A site made of exposed strands and flexible loops poses a mixed chemical problem: a binder must cover scattered nonpolar side chains while satisfying the charges and backbone groups between them. Here the site belonged to a bacterial single-stranded DNA-binding protein, and the binder was a 122-residue nanobody.

Target sequence: MHTSTVKILGAKAVDFKPDDGSGRHYDHVQLFCQIPMDLSQGNSIGNGCETFNWQDSANIKSLRQFKQSDFPIEAQITFDMVTSGKGVKYVVVDVKLPQPSRTT

Starting nanobody: QVQLQESGGGLVQAGDSLRLSCTTSGSISRFYAMGWFRQAPGEEREFGASILRSGKTNYADSVKGRFTISRDNAKNTVYLQMNSLKAEDTAVYYCAAERLPYSGPRDDYDYWGQGTQVTVSS

All structures and changes in binding were predicted computationally, and none was measured experimentally. Each variant was compared with the template, the best design up to that point. Numbering runs sequentially along each chain, without an antibody scheme, and residues belong to the nanobody unless marked as the target's.

## Variant 1: L100→A

L100, in CDR3, rested against target V82 and K89. Shortening it to alanine left the nanobody about as likely to bind, by the model, and the template was retained. A100 still reached target K89 but not V82, suggesting that this valine contact contributed little.

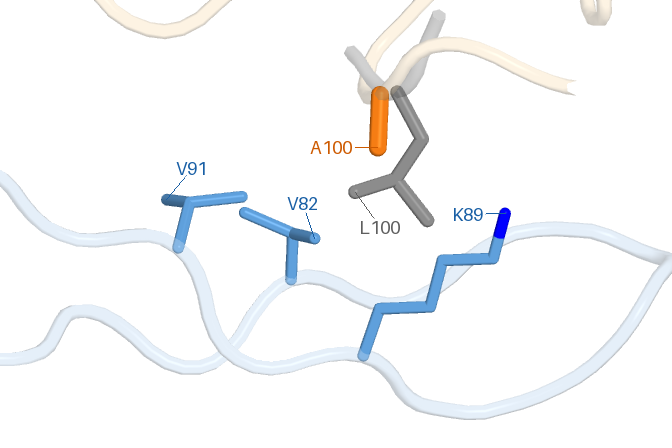
L100→A near target V82, K89 and V91, with the old side chain gray, the new one orange and target residues blue. The close-ups each come from a single predicted structure, whose polar contacts are dashed; only those that persist from model to model count as bonds in the text.

## Variant 2: A33→S and R99→Y

A33, in CDR1, had no stable target contact, whereas R99, in CDR3, formed a salt bridge with target D80 and touched target V82. By the model, the double mutant was more likely to bind, and it became the template.

S33 remained out of steady contact, and Y99 kept the valine contact without the salt bridge. Elsewhere, R106 engaged target D20 and S22, and D110 paired with target K89. CDR3 may have been better seated, although this comparison alone could not separate the mutations.

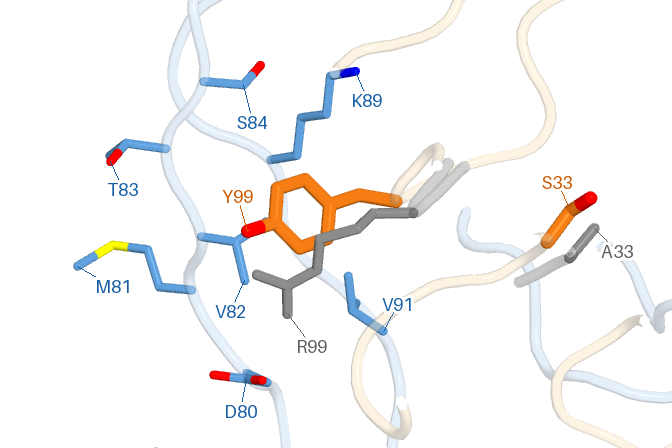
R99→Y and A33→S, with target D80, V82, S84, K89 and V91.

## Variant 3: Y99→R

Y99, which lay against target V82, was returned to arginine while S33 stayed. The model judged this variant less likely to bind. The salt bridge to target D80 reappeared, but D110 lost its contacts with target S84 and K89. This isolated a benefit of the tyrosine, whose ring probably helped position the rest of CDR3.

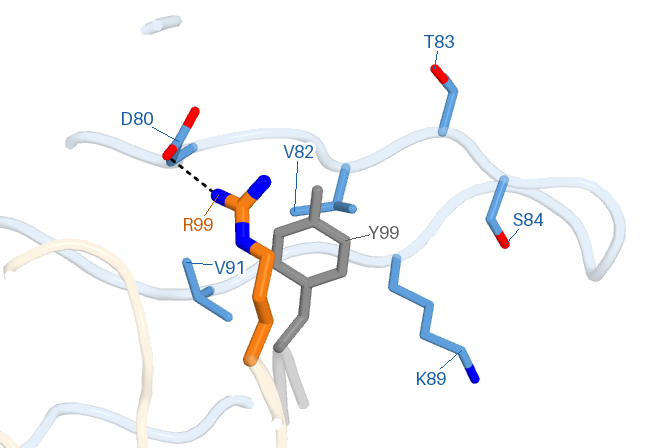
Y99→R beside target D80, V82, S84 and K89.

## Variant 4: D108→E

D108, in CDR3, used its backbone to hydrogen-bond to target K86. With glutamate there, predicted binding became less likely. E108 only grazed target R24, and hydrogen bonds from R106 to target D20 and from D110 to target S84 disappeared. Since the charge was unchanged, the extra methylene may have disturbed the loop's geometry.

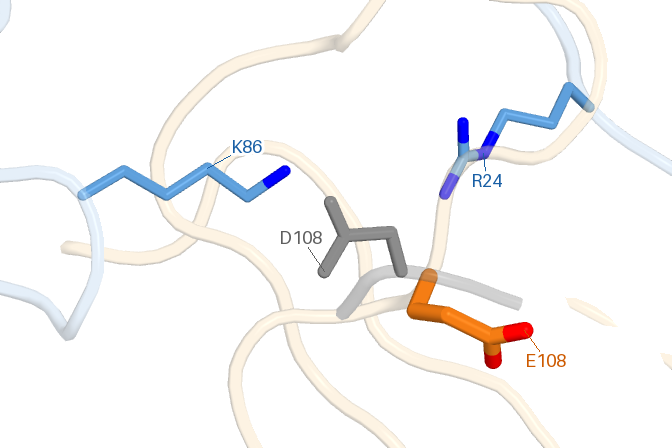
D108→E with target R24 and K86.

## Variant 5: Y32→F and Y109→W

Y32, in CDR1, hydrogen-bonded to target H28, Q55 and the D27 backbone, while Y109, in CDR3, leaned on target R24. This pair of mutations made binding far less likely, by the model. No reliable pose emerged, so contacts could not explain the result. Loss of the Y32 hydroxyl, the bulkier ring at 109, or both may have been responsible.

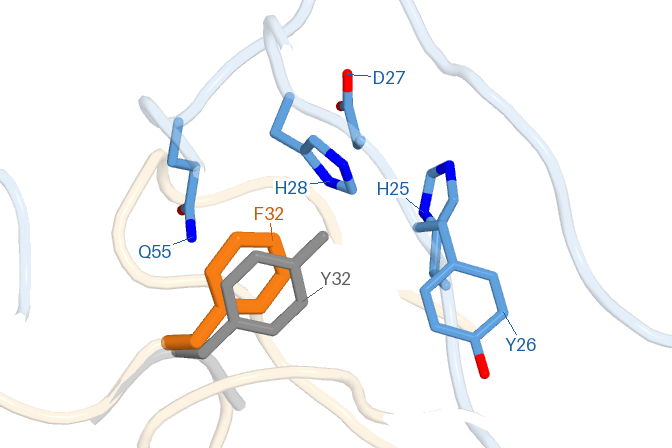
Y32→F with target H25, Y26, D27, H28 and Q55.

## Variant 6: Y32→I and L52→P

Y32, with its bonds to target D27, H28 and Q55, was replaced along with L52, a CDR2 residue lying against target H25 and D27. The variant was predicted to be far less likely to bind and could not be placed with confidence. Isoleucine lacks tyrosine's ring and hydroxyl, and proline restricts the backbone, so either could have disrupted this shared patch.

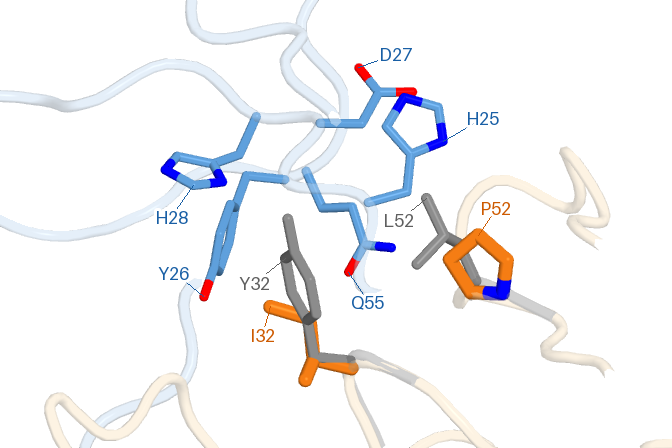
Y32→I and L52→P laid onto the template's pose, near target H25, D27, H28 and Q55.

## Variant 7: S50→P

S50, in CDR2, made only glancing contact with target G23 in this template. Proline left the modelled likelihood of binding essentially unchanged and was not adopted. P50 and N58 settled against target G23, and F47 and Y109 gained interactions with target R24. Losses between R106 and target D20 and S22, and between S54 and target D56, apparently offset these gains.

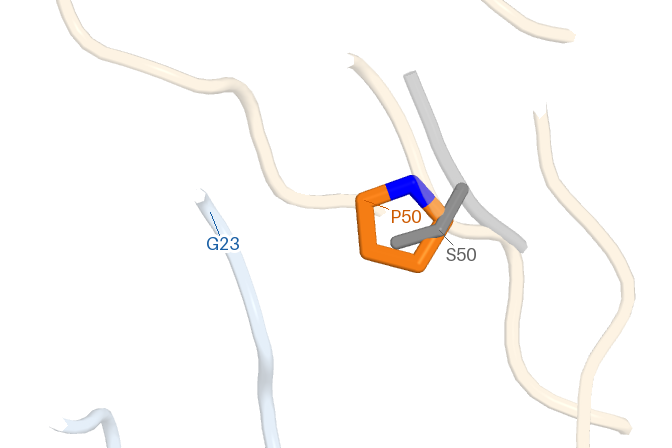
S50→P beside target G23.

## Variant 8: R53→Y and L100→I

R53, in CDR2, touched and hydrogen-bonded to target Q55, and L100 contacted target K89 and V91. Binding was less likely for the double mutant, according to the model. Y53 stayed against target Q55 without the hydrogen bond, I100 retained only target K89, and P101 lost target H28. Each substitution gave up a contact, so either might account for the decline.

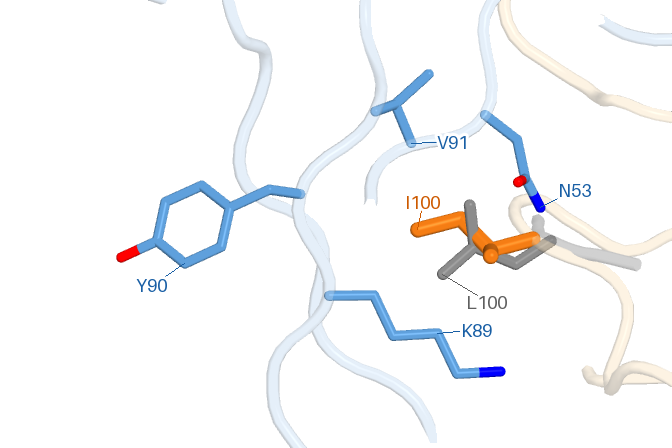
L100→I among target N53, K89, Y90 and V91.

## Variant 9: R106→P

R106, in CDR3, lay against target loop residues D20 and S22 and hydrogen-bonded to the backbone of the former. The proline variant was more likely to bind, by the model, and was carried forward as the template.

P106 met the ring of target Y26 instead, as did Y32. R30 gained packing against target D80 and V93, while L100 left target K89 and V91. Proline may have favored a CDR3 conformation that suited the target's strands, while offering a compact nonpolar surface to the tyrosine.

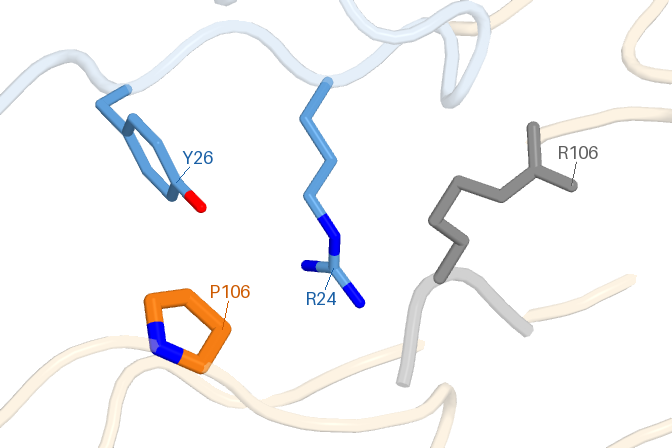
R106→P near target R24 and Y26, with the parent binder laid onto the variant's pose.

## Variant 10: Y111→D

Y111, at the end of CDR3, hydrogen-bonded to both the backbone and side chain of target T83 and covered target S84. The model rated the aspartate variant far less likely to bind. D111 made no lasting contact, and R30 and Y32 lost their recently gained packing. Aspartate was probably too short and too strongly hydrated to replace the phenol.

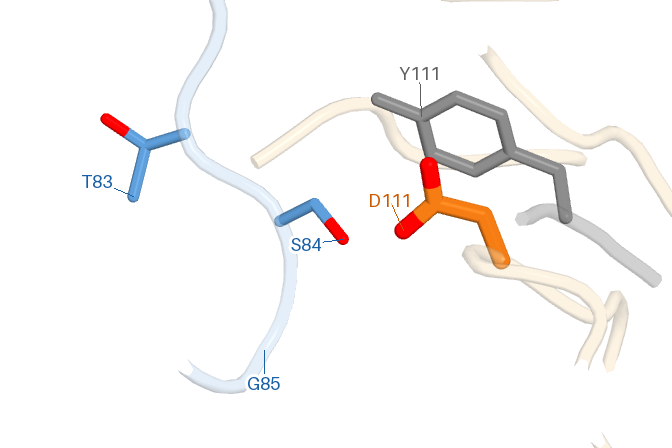
Y111→D with target T83, S84 and G85.

## Variant 11: Y102→T

In this template, Y102 of CDR3 sat among target F52, F79, Y90 and V91, with main-chain hydrogen bonds to target N53 and Y90. Threonine lowered the predicted likelihood of binding. T102 kept those bonds and reached target V92 but lost target F52, and Y32 lost its bond to target H28. A small polar side chain presumably filled this aromatic patch less well.

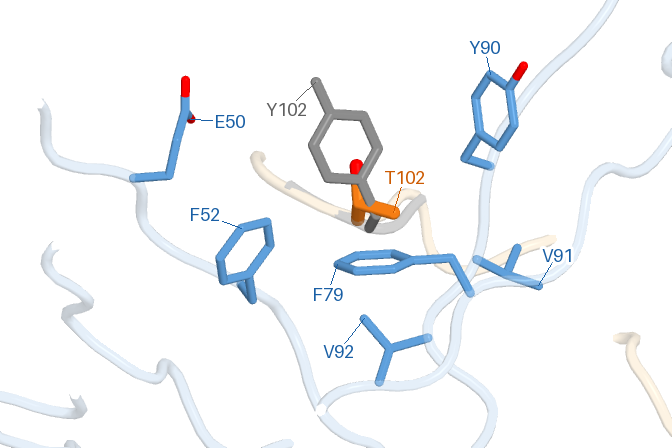
Y102→T among target F52, F79, Y90, V91 and V92.

## Variant 12: N58→F and Y102→L

N58, in CDR2, touched target K17 and hydrogen-bonded to the target G23 backbone, while Y102 occupied the aromatic patch. Together, the mutations left the nanobody far less likely to bind in the model. F58 exchanged both contacts for target H25, and L102 lost target V91 and the main-chain bond to target Y90. Nonpolar contact apparently did not compensate for the missing hydrogen bonds, though each mutation's share was unresolved.

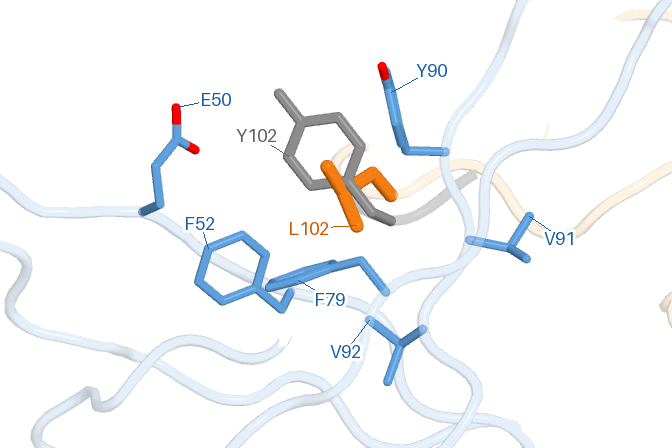
Y102→L with target F52, F79, Y90 and V91.

## Variant 13: L52→P

L52, still against target H25 and D27, was this time mutated alone. By the model, the variant was less likely to bind. P52 merely brushed target H25, and Y32 and R53 each lost a hydrogen bond to target Q55. Proline's short reach and constrained backbone probably loosened the fit of both CDR1 and CDR2.

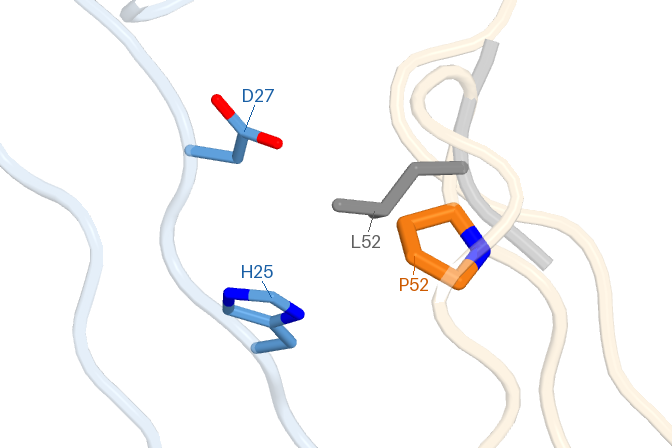
L52→P beside target H25 and D27.

## Variant 14: L52→I

The same leucine, contacting target H25 and D27, was exchanged for its isomer. Computed binding was neither more nor less likely, and leucine stayed. I52 preserved both contacts, with some reshuffling nearby, suggesting that aliphatic bulk mattered more here than the position of the branch.

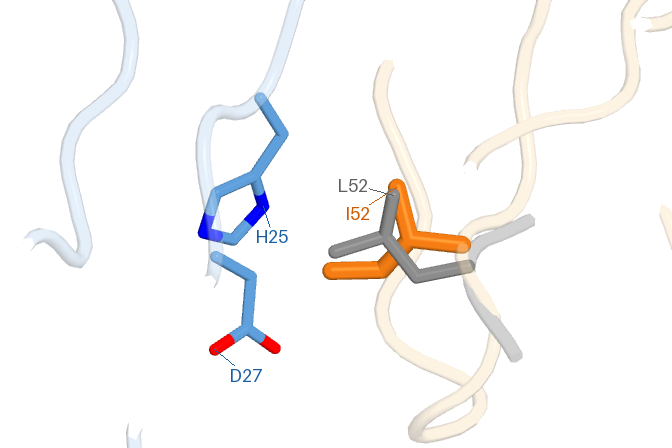
L52→I beside target H25 and D27.

## Variant 15: N58→I and Y99→V

N58 engaged target K17 and G23, and Y99 now spanned target V82 and V91. Binding became far less likely, by the model, and the pose shifted. I58 touched target G23 and H25 without a hydrogen bond, while V99 contacted target V82 and K89. Either the missing amide or the missing ring could have unsettled the interface.

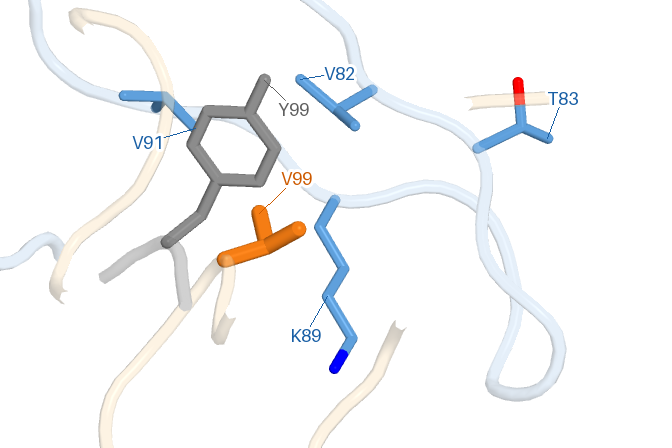
Y99→V with target V82, T83, K89 and V91.

## Variant 16: Y99→V

Y99, lying across target V82 and V91, was replaced with N58 left intact. This single mutant was also predicted to be far less likely to bind. V99 again traded target V91 for K89, the nanobody moved, and Y32 lost its packing against target Y26 and D27.

Valine alone thus sufficed for a large decline, leaving the effect of N58→I unknown. Taken with the arginine result, this suggested that position 99 needed a broad ring, beyond length or hydrophobicity alone.

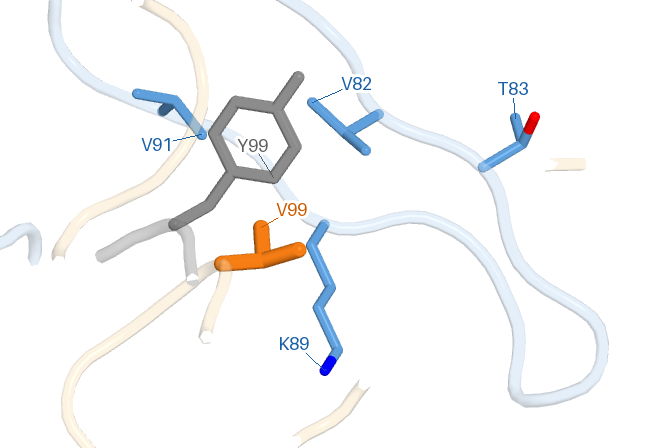
Y99→V as a single mutation, near target V82, T83, K89 and V91.

## Variant 17: T57→I and Y109→D

T57, in CDR2, lightly touched target K17, and Y109 skimmed target R24 and K86. The model found the resulting nanobody far less likely to bind. I57 had no persistent contact, while D109 formed a salt bridge with target K89 in an altered pose, and S50 lost its bond to target G23.

A further acid among D107, D108 and D110 may have distorted CDR3 through repulsion, although a contribution from I57 could not be excluded.

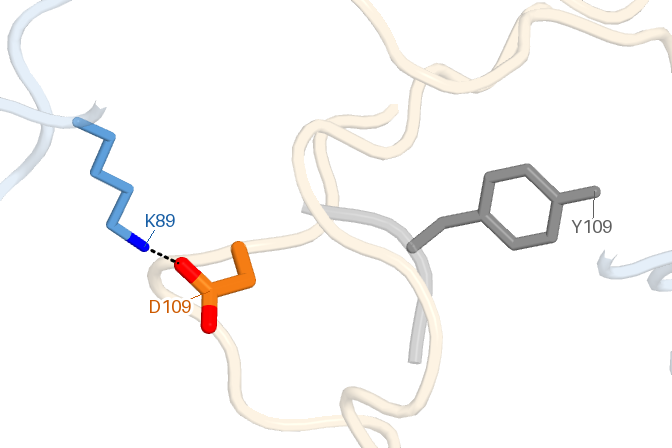
Y109→D near target K89, with the parent binder laid onto the variant's pose.

## Variant 18: R30→W and Y32→F

In CDR1, R30 formed a salt bridge with target D80 and touched target V93, while Y32 engaged target Y26, D27, H28 and Q55. This variant was less likely to bind, by the model. W30 kept only target V93, and F32 lay against target Y26 and D27 without hydrogen bonds. The lost polar interactions were a plausible cause, but could not be ranked against each other.

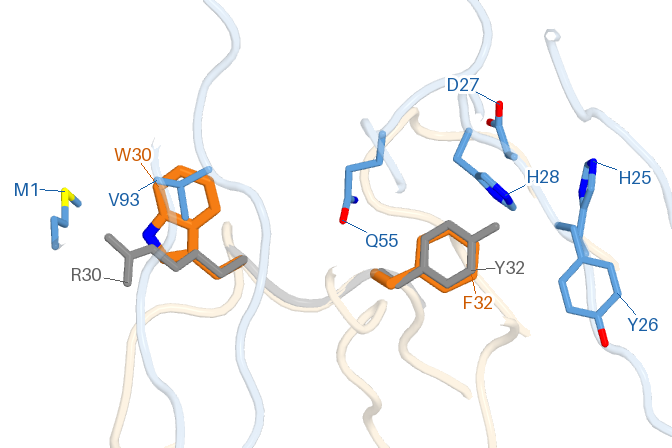
R30→W and Y32→F, with target Y26, D27, H28, Q55 and V93.

## The final design and the target's preferences

The best design was variant 9, carrying A33→S, R99→Y and R106→P. By the model, it was far more likely to bind than the starting nanobody, and its interface was predicted with confidence.

Final nanobody: QVQLQESGGGLVQAGDSLRLSCTTSGSISRFYSMGWFRQAPGEEREFGASILRSGKTNYADSVKGRFTISRDNAKNTVYLQMNSLKAEDTAVYYCAAEYLPYSGPPDDYDYWGQGTQVTVSS

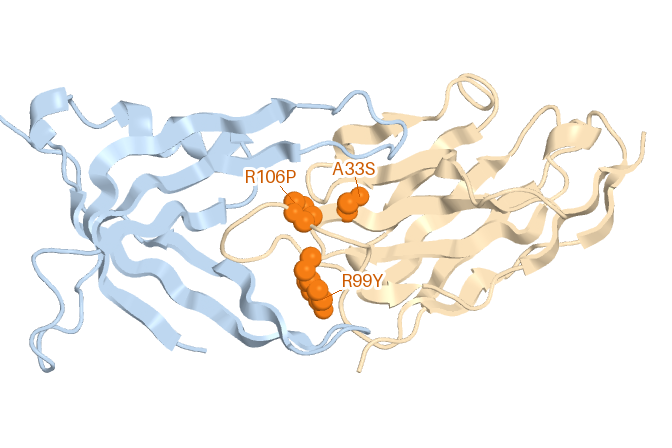
The final complex, with the target pale blue, the nanobody pale orange and side chains differing from the start as orange spheres.

The predictions favored an interface led by CDR3, with tyrosines at 99 across target V82 and V91, at 102 in the patch around target F52, F79 and Y90, and at 111 beside target T83 and S84. Proline was preferred to arginine at 106, and aspartate to glutamate at 108, within an acidic stretch that paired with target K86 and K89. Outside CDR3, they favored leucine or isoleucine at 52. Evidence from double mutants also supported retaining the polar contacts of R30, Y32 and N58, while S33 had no demonstrated role.

The predictions disfavored smaller side chains at 99, 102 and 111, proline at 52, and both combinations that replaced Y109. A new salt bridge was no assurance of better predicted binding when contacts elsewhere were lost.